Substitutions in an antibody Fv directed at a Metamycoplasma Smr domain

A glutamate near the end of an acidic helix, surrounded by polar side chains of the antibody light chain, marks this site on the Smr domain from Metamycoplasma. All structures and binding effects described here are computed rather than measured, and they may be mistaken.

Target sequence: MFNNRLDLHGKDLNKATAAVLNKLFEFENDEYENILYIICGKGTGTLLLHVEELLEESNYKYYYDDKLSGFVISK

Starting Fv: VH: EVQLVQSGAEVKKPGESLKISCKGSGYSFNLKRIGWVRQMPGKGLEWMGIISITFSVTRYSPSFQGQVTISADKSITTAYLQWSSLKASDTAMYYCARHYSRRAFDYWGQGTLVTVSS VL: DIVMTQTPLSSPVTLGQPASISCRSSQSLLNFLGRTKLSWLQQRPGQPPRLLIYDVSNRASGVPDRFSGSGAGTDFTLKISRVEAEDVGVYYCMQSLQYTLTFGGGTKVEIK

The predicted pose of the binder on its target:
Amino acid sequence: MFNNRLDLHGKDLNKATAAVLNKLFEFENDEYENILYIICGKGTGTLLLHVEELLEESNYKYYYDDKLSGFVISK
Amino acid sequence: EVQLVQSGAEVKKPGESLKISCKGSGYSFNLKRIGWVRQMPGKGLEWMGIISITFSVTRYSPSFQGQVTISADKSITTAYLQWSSLKASDTAMYYCARHYSRRAFDYWGQGTLVTVSS
Amino acid sequence: DIVMTQTPLSSPVTLGQPASISCRSSQSLLNFLGRTKLSWLQQRPGQPPRLLIYDVSNRASGVPDRFSGSGAGTDFTLKISRVEAEDVGVYYCMQSLQYTLTFGGGTKVEIK
């Protein structure tokens, strides 16, 4: 079953990149879930900036949710 | 039409503080990230830093870390560049530009001339 | 930091003749989706910079087709097929692969 939640809390940028790209691939191929959550945490903000760039380069609709410290992505 | 409108020219003395602004205007404006660029008289472009308006995360060029403060107020779609104590060497033109990863810096402000002299 | 090196520093050109500007990066600018994050900016005298070319070869909105970009790896070129008076100014290459964005030193195009 597709898990529509990815927690990147504490991951380095290389692992986070791989995890996000893989999850976006699974999300794109899933027929049932229309919403994906990517949890980054606050930290220094490096992960937040990086994931936002990944989403823009991949041309996804998204917004930031402060309570999640992360992004909400829709198809 | 999307525009970045910067605050007006400034003439200051060494030791004074200054805060200049860059306001996004236009319909459907997406002011997610704003970068600041310095151009000293007769010189090229220098990247100073960038701020994400959405989560108030700032990245500075190593050359500008600790020299200026970049901030924003998302309620009025405005980014700021701030000095606590100006030096004569801060005399320059300062540009803001919107960063969008798919198109780099696609919109530029008109510039703010800062002159610092005794 | 990624170093961007431009040549020539100055390019005097006869009206209607071509101009060619080179930019070299100290490392690959290829991102995770296979896009090369190299842009060209134009700064006319007394004006702010404007985006001409993004991702090596894509013209920004309103940019005439006499401007073209090319390159791969670490070597990039901006060409103006027929220089017009309005093309006078300084041209900068720029990389946006990393958060520490960097510019080339600039190339002044002028009419001789």
């Amino acid at each position: 079953m597709f898990n529509n939640r990815l927690d990147l809390h504490g991951k380095d940028l290389n692992k986070a990149t791989a995890a996000v790209l893989n999850k976006l691939f699974e999300f794109e191929n899933d027929e049932y879930e229309n919403i994906l959550y990517i949890i980054c945490g606050k930290g220094t903000g490096t992960l937040l900036l990086h994931v936002e760039e990944l989403l823009e380069e991949s041309n996804y609709k998204y917004y930031y949710d402060d309570k999640l410290s992360g992004f909400v992505i829709s198809k | 039409e999307v525009q970045l409108v910067q605050s007006g020219a400034e003439v200051k003395k060494p030791g004074e503080s200054l805060k200049i602004s860059c306001k996004g205007s236009g319909y459907s404006f997406n002011l997610k990230r704003i970068g600041w660029v310095r151009q000293m008289p007769g010189k090229g472009l220098e990247w100073m830093g960038i701020i994400s308006i959405t989560f108030s995360v700032t990245r500075y060029s190593p050359s500008f870390q600790g020299q200026v403060t970049i901030s924003a107020d998302k309620s009025i779609t405005t980014a700021y560049l701030q000095w606590s104590s100006l030096k004569a060497s801060d005399t320059a033109m300062y540009y803001c530009a919107r960063h969008y990863s798919r198109r780099a810096f696609d919109y530029w402000g008109q510039g703010t001339l800062v002159t610092v002299s005794s | 930091d990624i170093v961007m090196t431009q040549t020539p520093l100055s390019s005097p050109v006869t009206l209607g003749q071509p101009a060619s500007i080179s930019c070299r990066s100290s490392q690959s600018l290829l991102n995770f989706l296979g896009r090369t994050k190299l842009s060209w900016l134009q700064q006319r005298p007394g004006q702010p910079p404007r985006l001409l070319i993004y991702d090596v070869s894509n013209r920004a909105s309103g940019v005439p087709d006499r401007f073209s970009g090319s390159g791969a790896g670490t070597d990039f070129t901006l060409k103006i097929s027929r220089v017009e008076a309005e093309d006078v100014g300084v041209y900068y290459c720029m990389q946006s692969l990393q958060y520490t964005l960097t510019f080339g030193g600039g190339t002044k195009v002028e009419i001789k």

Numbering is sequential along each chain and follows no antibody scheme. That glutamate, target Glu57, initially meets light-chain Asn31, Arg35 and Lys37. Heavy-chain Arg33 pairs with target Glu52 and Glu56, while heavy-chain Phe55 lies against target Leu48, Leu49, Glu52, Tyr64 and Phe71. Each variant is compared with the parent sequence, meaning the best design up to that point.

The first variant changes heavy-chain Val57 to Ala, heavy-chain Ser101 to Ala and light-chain Leu33 to Phe. The predicted outcome for binding is an improvement. In CDR-L1, Phe33 keeps the leucine's contacts with target Glu57 and Ser58 and also reaches Leu21 and Leu24, plausibly burying more nonpolar surface. Heavy-chain Ala57 still touches target Gly45 and Leu49. Heavy-chain Ala101 gives up the serine's side-chain hydrogen bond to target Glu56, keeps the backbone one and rests against Glu53 and Glu56. No substitution can be credited alone, and all three are carried forward.

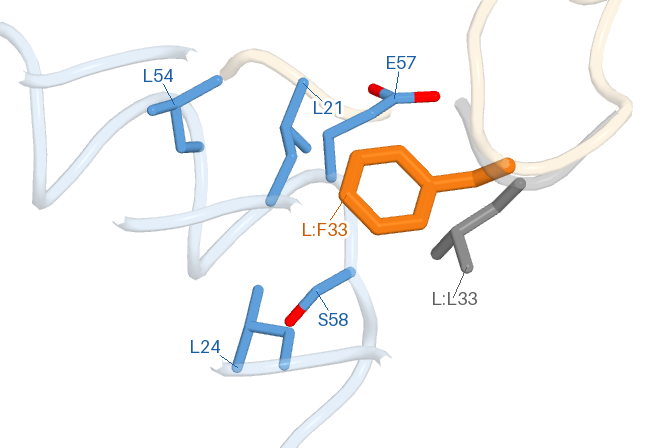
Light-chain Leu33 to Phe, with the old binder laid onto the new pose, showing the old side chain in gray, the new in orange and target Leu21, Leu24, Leu54, Glu57 and Ser58 in blue. Dashes in these pictures mark polar contacts in a single prediction; the text counts only contacts that most of the models share.

According to the prediction, changing heavy-chain Ile50 to Arg, heavy-chain Arg59 to His and light-chain Phe33 to Leu makes the Fv far worse at holding the target. In CDR-H2, Arg50 gains a salt bridge to target Glu53 while His59 loses one. Light-chain Leu33 falls short of target Leu21 and Leu24. The relocated charge apparently fails to offset these losses, and the parent sequence stands.

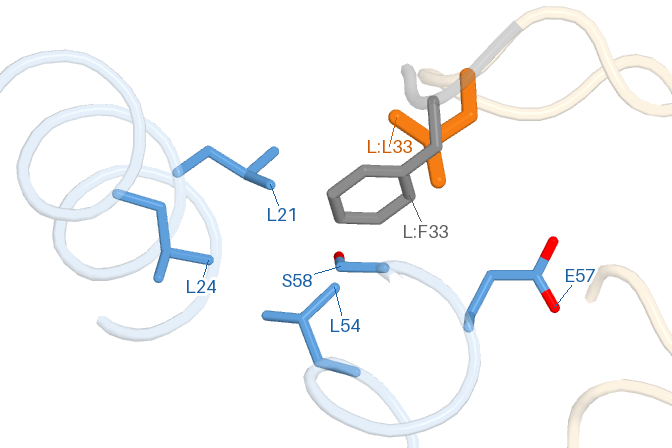
Light-chain Phe33 to Leu, with target Leu21, Leu24, Leu54, Glu57 and Ser58.

The variant with heavy-chain Phe55 to Asn, Ser56 to Asp and Arg102 to Tyr is modelled as a much weaker binder, and its pose shifts. Asn55 retains target Leu48 and Tyr64 but loses Leu49, Glu52 and Phe71, while Asp56 makes no lasting contact. In CDR-H3, Tyr102 preserves a hydrogen bond to target Asn59 but leaves Glu56 and Glu57. Poorer filling of a nonpolar patch and a more negative charge near an acidic helix may both contribute. The variant is discarded.

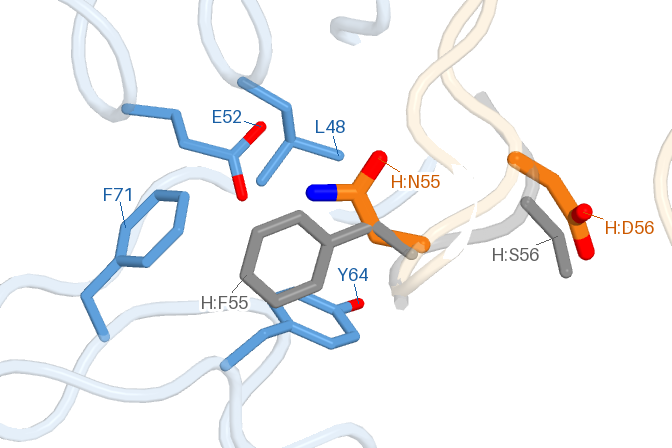
Heavy-chain Phe55 to Asn and Ser56 to Asp, with the old binder laid onto the new pose beside target Leu48, Glu52, Tyr64 and Phe71.

For heavy-chain Ser52 to Glu, predicted binding is sharply down. This CDR-H2 position still touches target Leu49, but now places a carboxylate close to the target's own Glu52. Heavy-chain Arg33 also loses its salt bridge to target Glu56. Repulsion between like charges is the likely cause, and the serine stays.

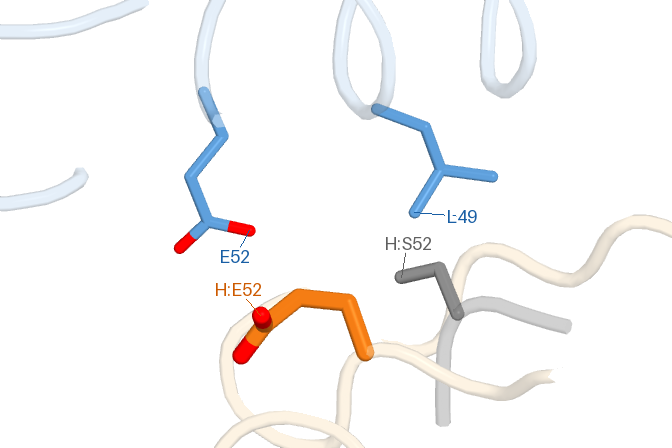
Heavy-chain Ser52 to Glu, with target Leu49 and Glu52.

Heavy-chain Phe55 is next changed to Tyr. The computed result is an improvement in binding. The CDR-H2 ring keeps its contacts with target Leu48, Leu49, Glu52, Tyr64 and Phe71, and adds hydrogen bonds to Glu52 and the backbone of Leu48. Tyrosine seems to suit a nonpolar patch with polar partners in reach of its hydroxyl. It enters the parent sequence.

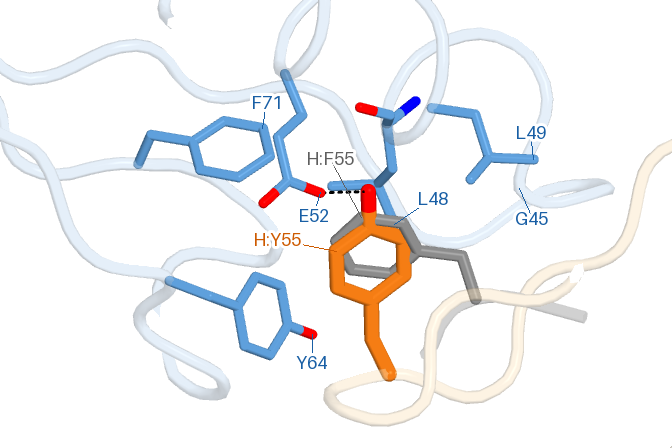
Heavy-chain Phe55 to Tyr, with target Gly45, Leu48, Leu49, Glu52, Tyr64 and Phe71.

In the prediction, changing heavy-chain Tyr100 to Phe, heavy-chain Ala101 to Val and light-chain Arg35 to Lys makes the Fv worse at holding the target. In CDR-H3, Phe100 only grazes target Glu56, although Val101 adds contact with Glu57. Light-chain Lys35 loses both the salt bridge to target Glu57 and the hydrogen bond to its backbone, suggesting that charge alone cannot replace arginine's reach and geometry. The individual effects are unresolved, and none of the substitutions is kept.

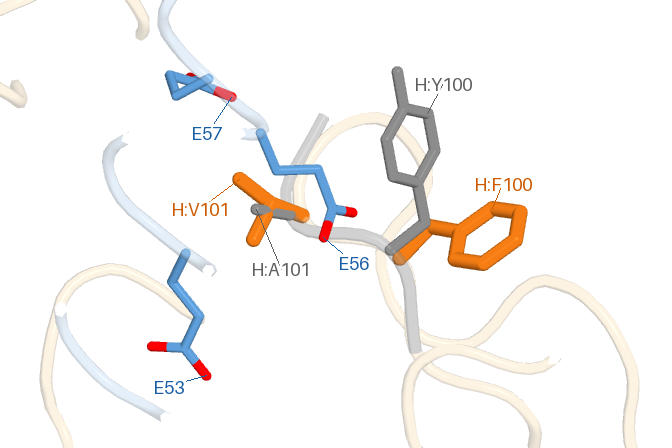
Heavy-chain Ala101 to Val and Tyr100 to Phe, with target Glu53, Glu56 and Glu57.

The light-chain Ala60 to Phe variant is expected to be about as effective a binder as the parent sequence. Neither side chain at this CDR-L2 position engages the target consistently, so the larger ring presumably has nothing to add. The alanine remains.

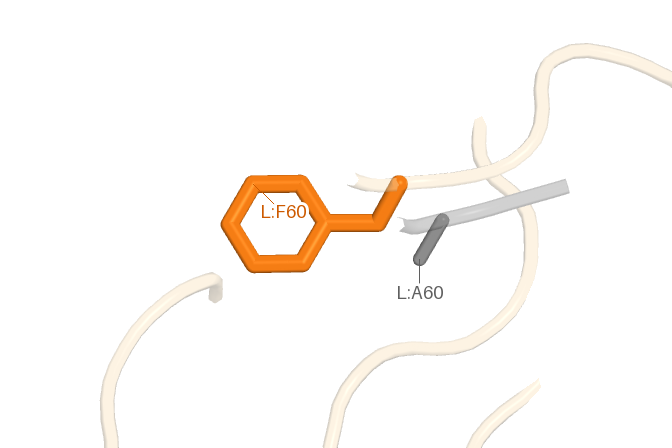
Light-chain Ala60 to Phe, with no target residue close enough to be drawn.

With heavy-chain Arg33 to Val, computed binding falls steeply. The CDR-H1 arginine lies against target Leu49 and forms salt bridges with Glu52 and Glu56, whereas the short, neutral valine scarcely reaches Leu49. Heavy-chain Thr54 also loses target Tyr64, and heavy-chain Tyr55 loses its hydrogen bond to the target backbone. The arginine, which is retained, probably both complements the acidic helix and helps seat the neighbouring loop.

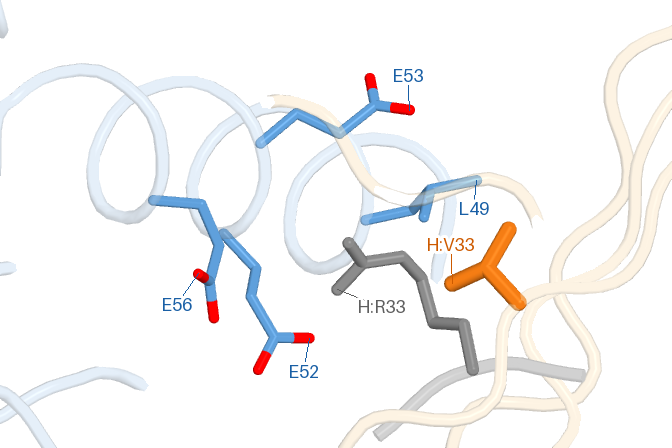
Heavy-chain Arg33 to Val, with target Leu49, Glu52, Glu53 and Glu56.

Another variant changes heavy-chain His99 to Tyr and Tyr100 to Thr. The predicted outcome is better binding. The old CDR-H3 residues rest against target Glu53 and Glu56, respectively, and their replacements only brush the same partners, so the contacts do not explain the gain. Both substitutions join the parent sequence.

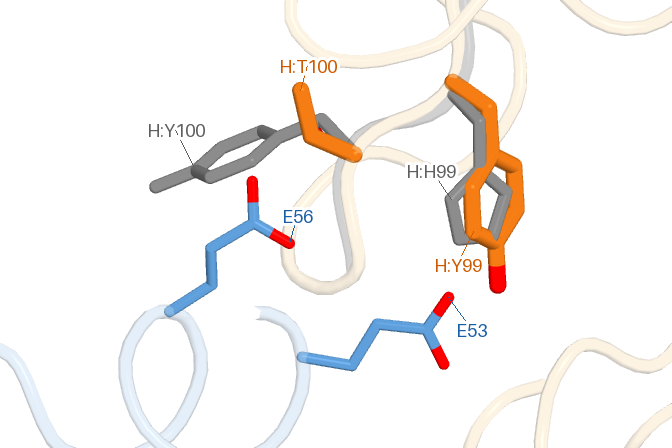
Heavy-chain His99 to Tyr and Tyr100 to Thr, with target Glu53 and Glu56.

As modelled, heavy-chain Lys32 to Trp makes the Fv far worse at holding the target. The CDR-H1 lysine donates a hydrogen bond to target Tyr62, while tryptophan finds no stable partner. Heavy-chain Arg33 and Arg102 also lose packing against target Glu52 and Glu56, respectively, though heavy-chain Arg59 gains a salt bridge to Glu53. The cost could reflect the lost bond, the lost charge or the added bulk. The lysine is kept.

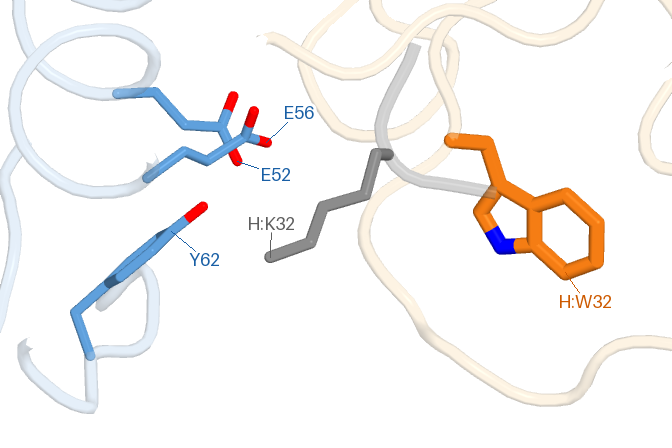
Heavy-chain Lys32 to Trp, with target Glu52, Glu56 and Tyr62.

As a variant of the parent sequence, light-chain Val56 to Ala is predicted to bind about equally well. This CDR-L2 position has no persistent contact with the target before or after, which probably explains the tolerance. The substitution is not adopted.

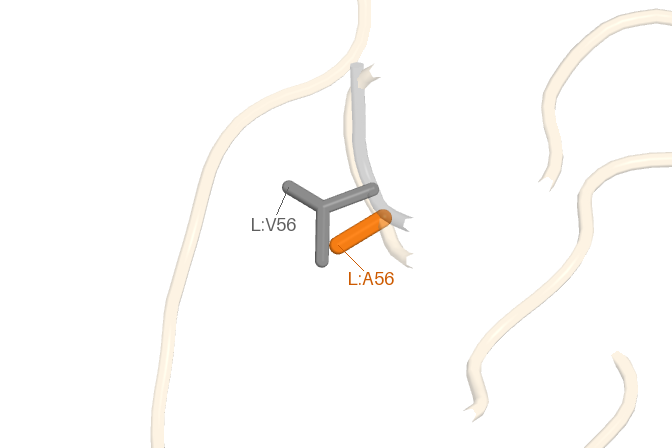
Light-chain Val56 to Ala, with no target residue near enough to appear.

For heavy-chain Tyr55 to Phe together with light-chain Asn31 to Arg, modelled binding is down. Phe55 preserves the ring contacts but cannot form the hydroxyl's hydrogen bonds. Light-chain Arg31 replaces a hydrogen bond to target Glu57 with a salt bridge, yet light-chain Arg35 loses its own, so one ion pair seems simply to displace another. The decline agrees with the earlier advantage of tyrosine, although Arg31 may also contribute. The parent sequence is unchanged.

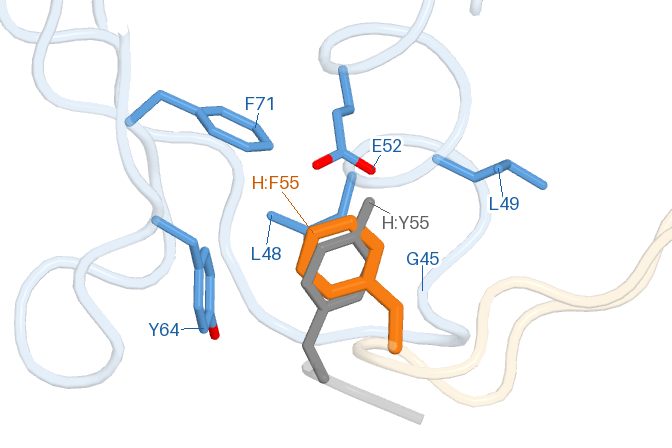
Heavy-chain Tyr55 to Phe, with target Gly45, Leu48, Leu49, Glu52, Tyr64 and Phe71.

Heavy-chain Thr54 is changed to Asp, along with light-chain Leu97 to Val. The predicted outcome is essentially no change in binding. Asp54 largely gives up the threonine's contact with target Tyr64, and position 97 in CDR-L3 has no regular partner in either form. The threonine contact therefore appears to be a minor one. Neither substitution is carried forward.

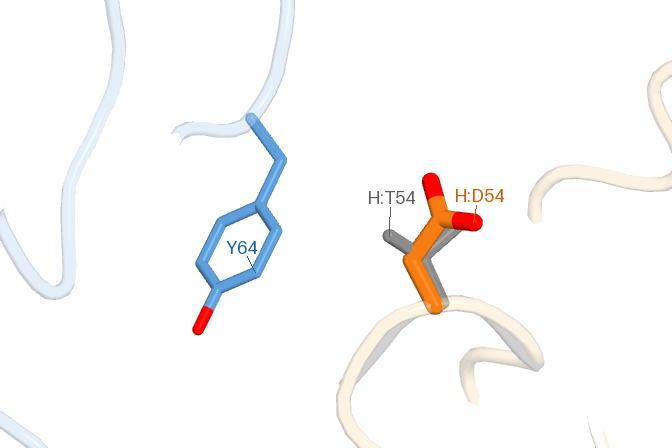
Heavy-chain Thr54 to Asp, with target Tyr64.

According to the prediction, changing heavy-chain Phe29 to Ser, heavy-chain Leu31 to Arg and light-chain Leu97 to Val leaves the Fv about as good at holding the target. Arg31 brings a previously unengaged CDR-H1 position into a salt bridge with target Glu56, while heavy-chain Lys32 loses its hydrogen bond to target Tyr62. The other substituted positions remain outside the interface. The gain and loss may cancel, or both may be small, and the parent sequence is retained.

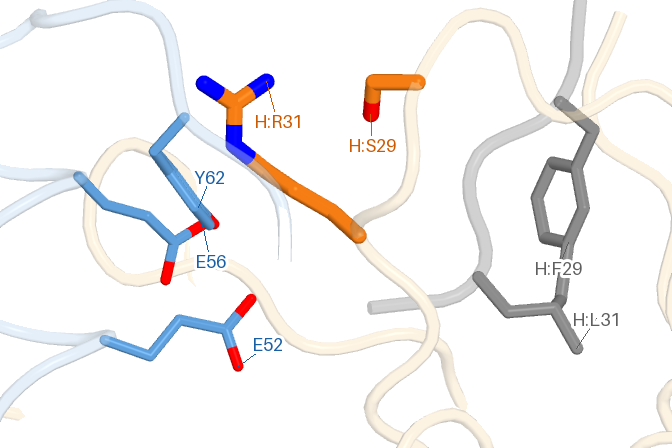
Heavy-chain Leu31 to Arg and Phe29 to Ser, with the old binder laid onto the new pose beside target Glu52, Glu56 and Tyr62.

The heavy-chain Ile34 to Val variant is computed to be a similarly effective binder. Although adjacent to Arg33 in CDR-H1, neither residue makes sustained contact with the target, and the slight shortening appears to be tolerated. The isoleucine stays.

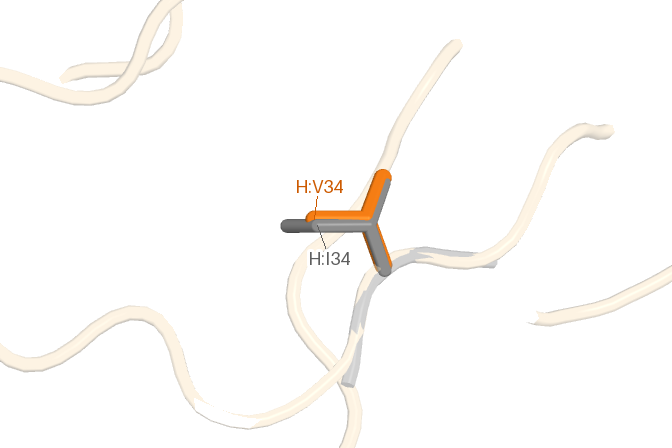
Heavy-chain Ile34 to Val, with no target residue within drawing distance.

For heavy-chain Tyr55 to His and Arg102 to His, expected binding is far down. His55 keeps the hydrogen bond to target Glu52 and still touches Leu48, Leu49 and Tyr64, but loses Phe71 and the bond to the Leu48 backbone. His102 loses the arginine's hold on target Glu56, Glu57 and Asn59. Histidine may be too short at both positions, though their shares of the loss cannot be separated. The variant is set aside.

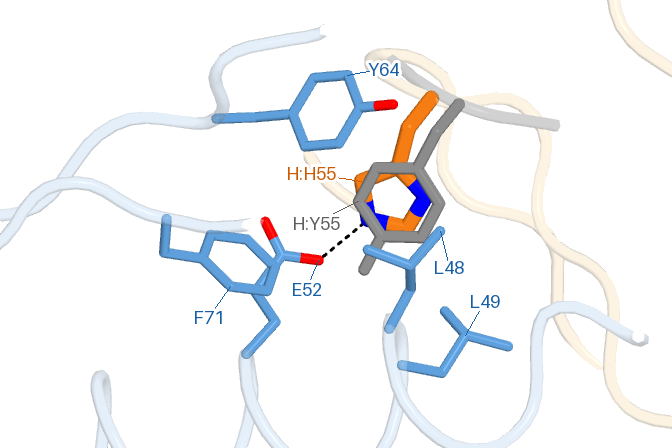
Heavy-chain Tyr55 to His, with target Leu48, Leu49, Glu52, Tyr64 and Phe71.

The best design overall carries heavy-chain Phe55 to Tyr, Val57 to Ala, His99 to Tyr, Tyr100 to Thr and Ser101 to Ala, together with light-chain Leu33 to Phe. It is predicted to bind far better than the starting Fv, and its interface is modelled with confidence.

Final Fv: VH: EVQLVQSGAEVKKPGESLKISCKGSGYSFNLKRIGWVRQMPGKGLEWMGIISITYSATRYSPSFQGQVTISADKSITTAYLQWSSLKASDTAMYYCARYTARRAFDYWGQGTLVTVSS VL: DIVMTQTPLSSPVTLGQPASISCRSSQSLLNFFGRTKLSWLQQRPGQPPRLLIYDVSNRASGVPDRFSGSGAGTDFTLKISRVEAEDVGVYYCMQSLQYTLTFGGGTKVEIK

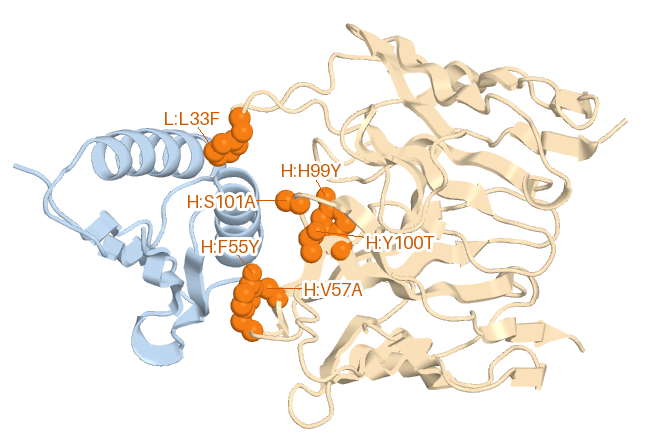
The whole final complex, with the target in pale blue, the binder in pale orange and the side chains that differ from the start as orange spheres.

The predictions favor a binder that meets the acidic helix with positive charge and covers the nonpolar patches beside it with aromatic rings. Single substitutions give the clearest support to heavy-chain Arg33 across target Glu52 and Glu56, heavy-chain Lys32 beside target Tyr62, and heavy-chain Tyr55, which combines hydrogen bonding with cover for target Leu48, Leu49, Tyr64 and Phe71. Evidence from combined substitutions is less direct. It favors light-chain Phe33 against target Leu21, long arginines at light-chain 35 and heavy-chain 102 around target Glu57, small residues at heavy-chain 57 and 101, and the heavy-chain Tyr99 and Thr100 pair.

The predictions disfavor an acid at heavy-chain 52, where it faces target Glu52, as well as valine at heavy-chain 33 and tryptophan at heavy-chain 32. Variants that put a smaller polar residue at heavy-chain 55 while replacing Arg102 also fare poorly. An added salt bridge brings no predicted gain in the variants that lose another polar contact, and the single substitutions away from the interface leave predicted binding much as it is.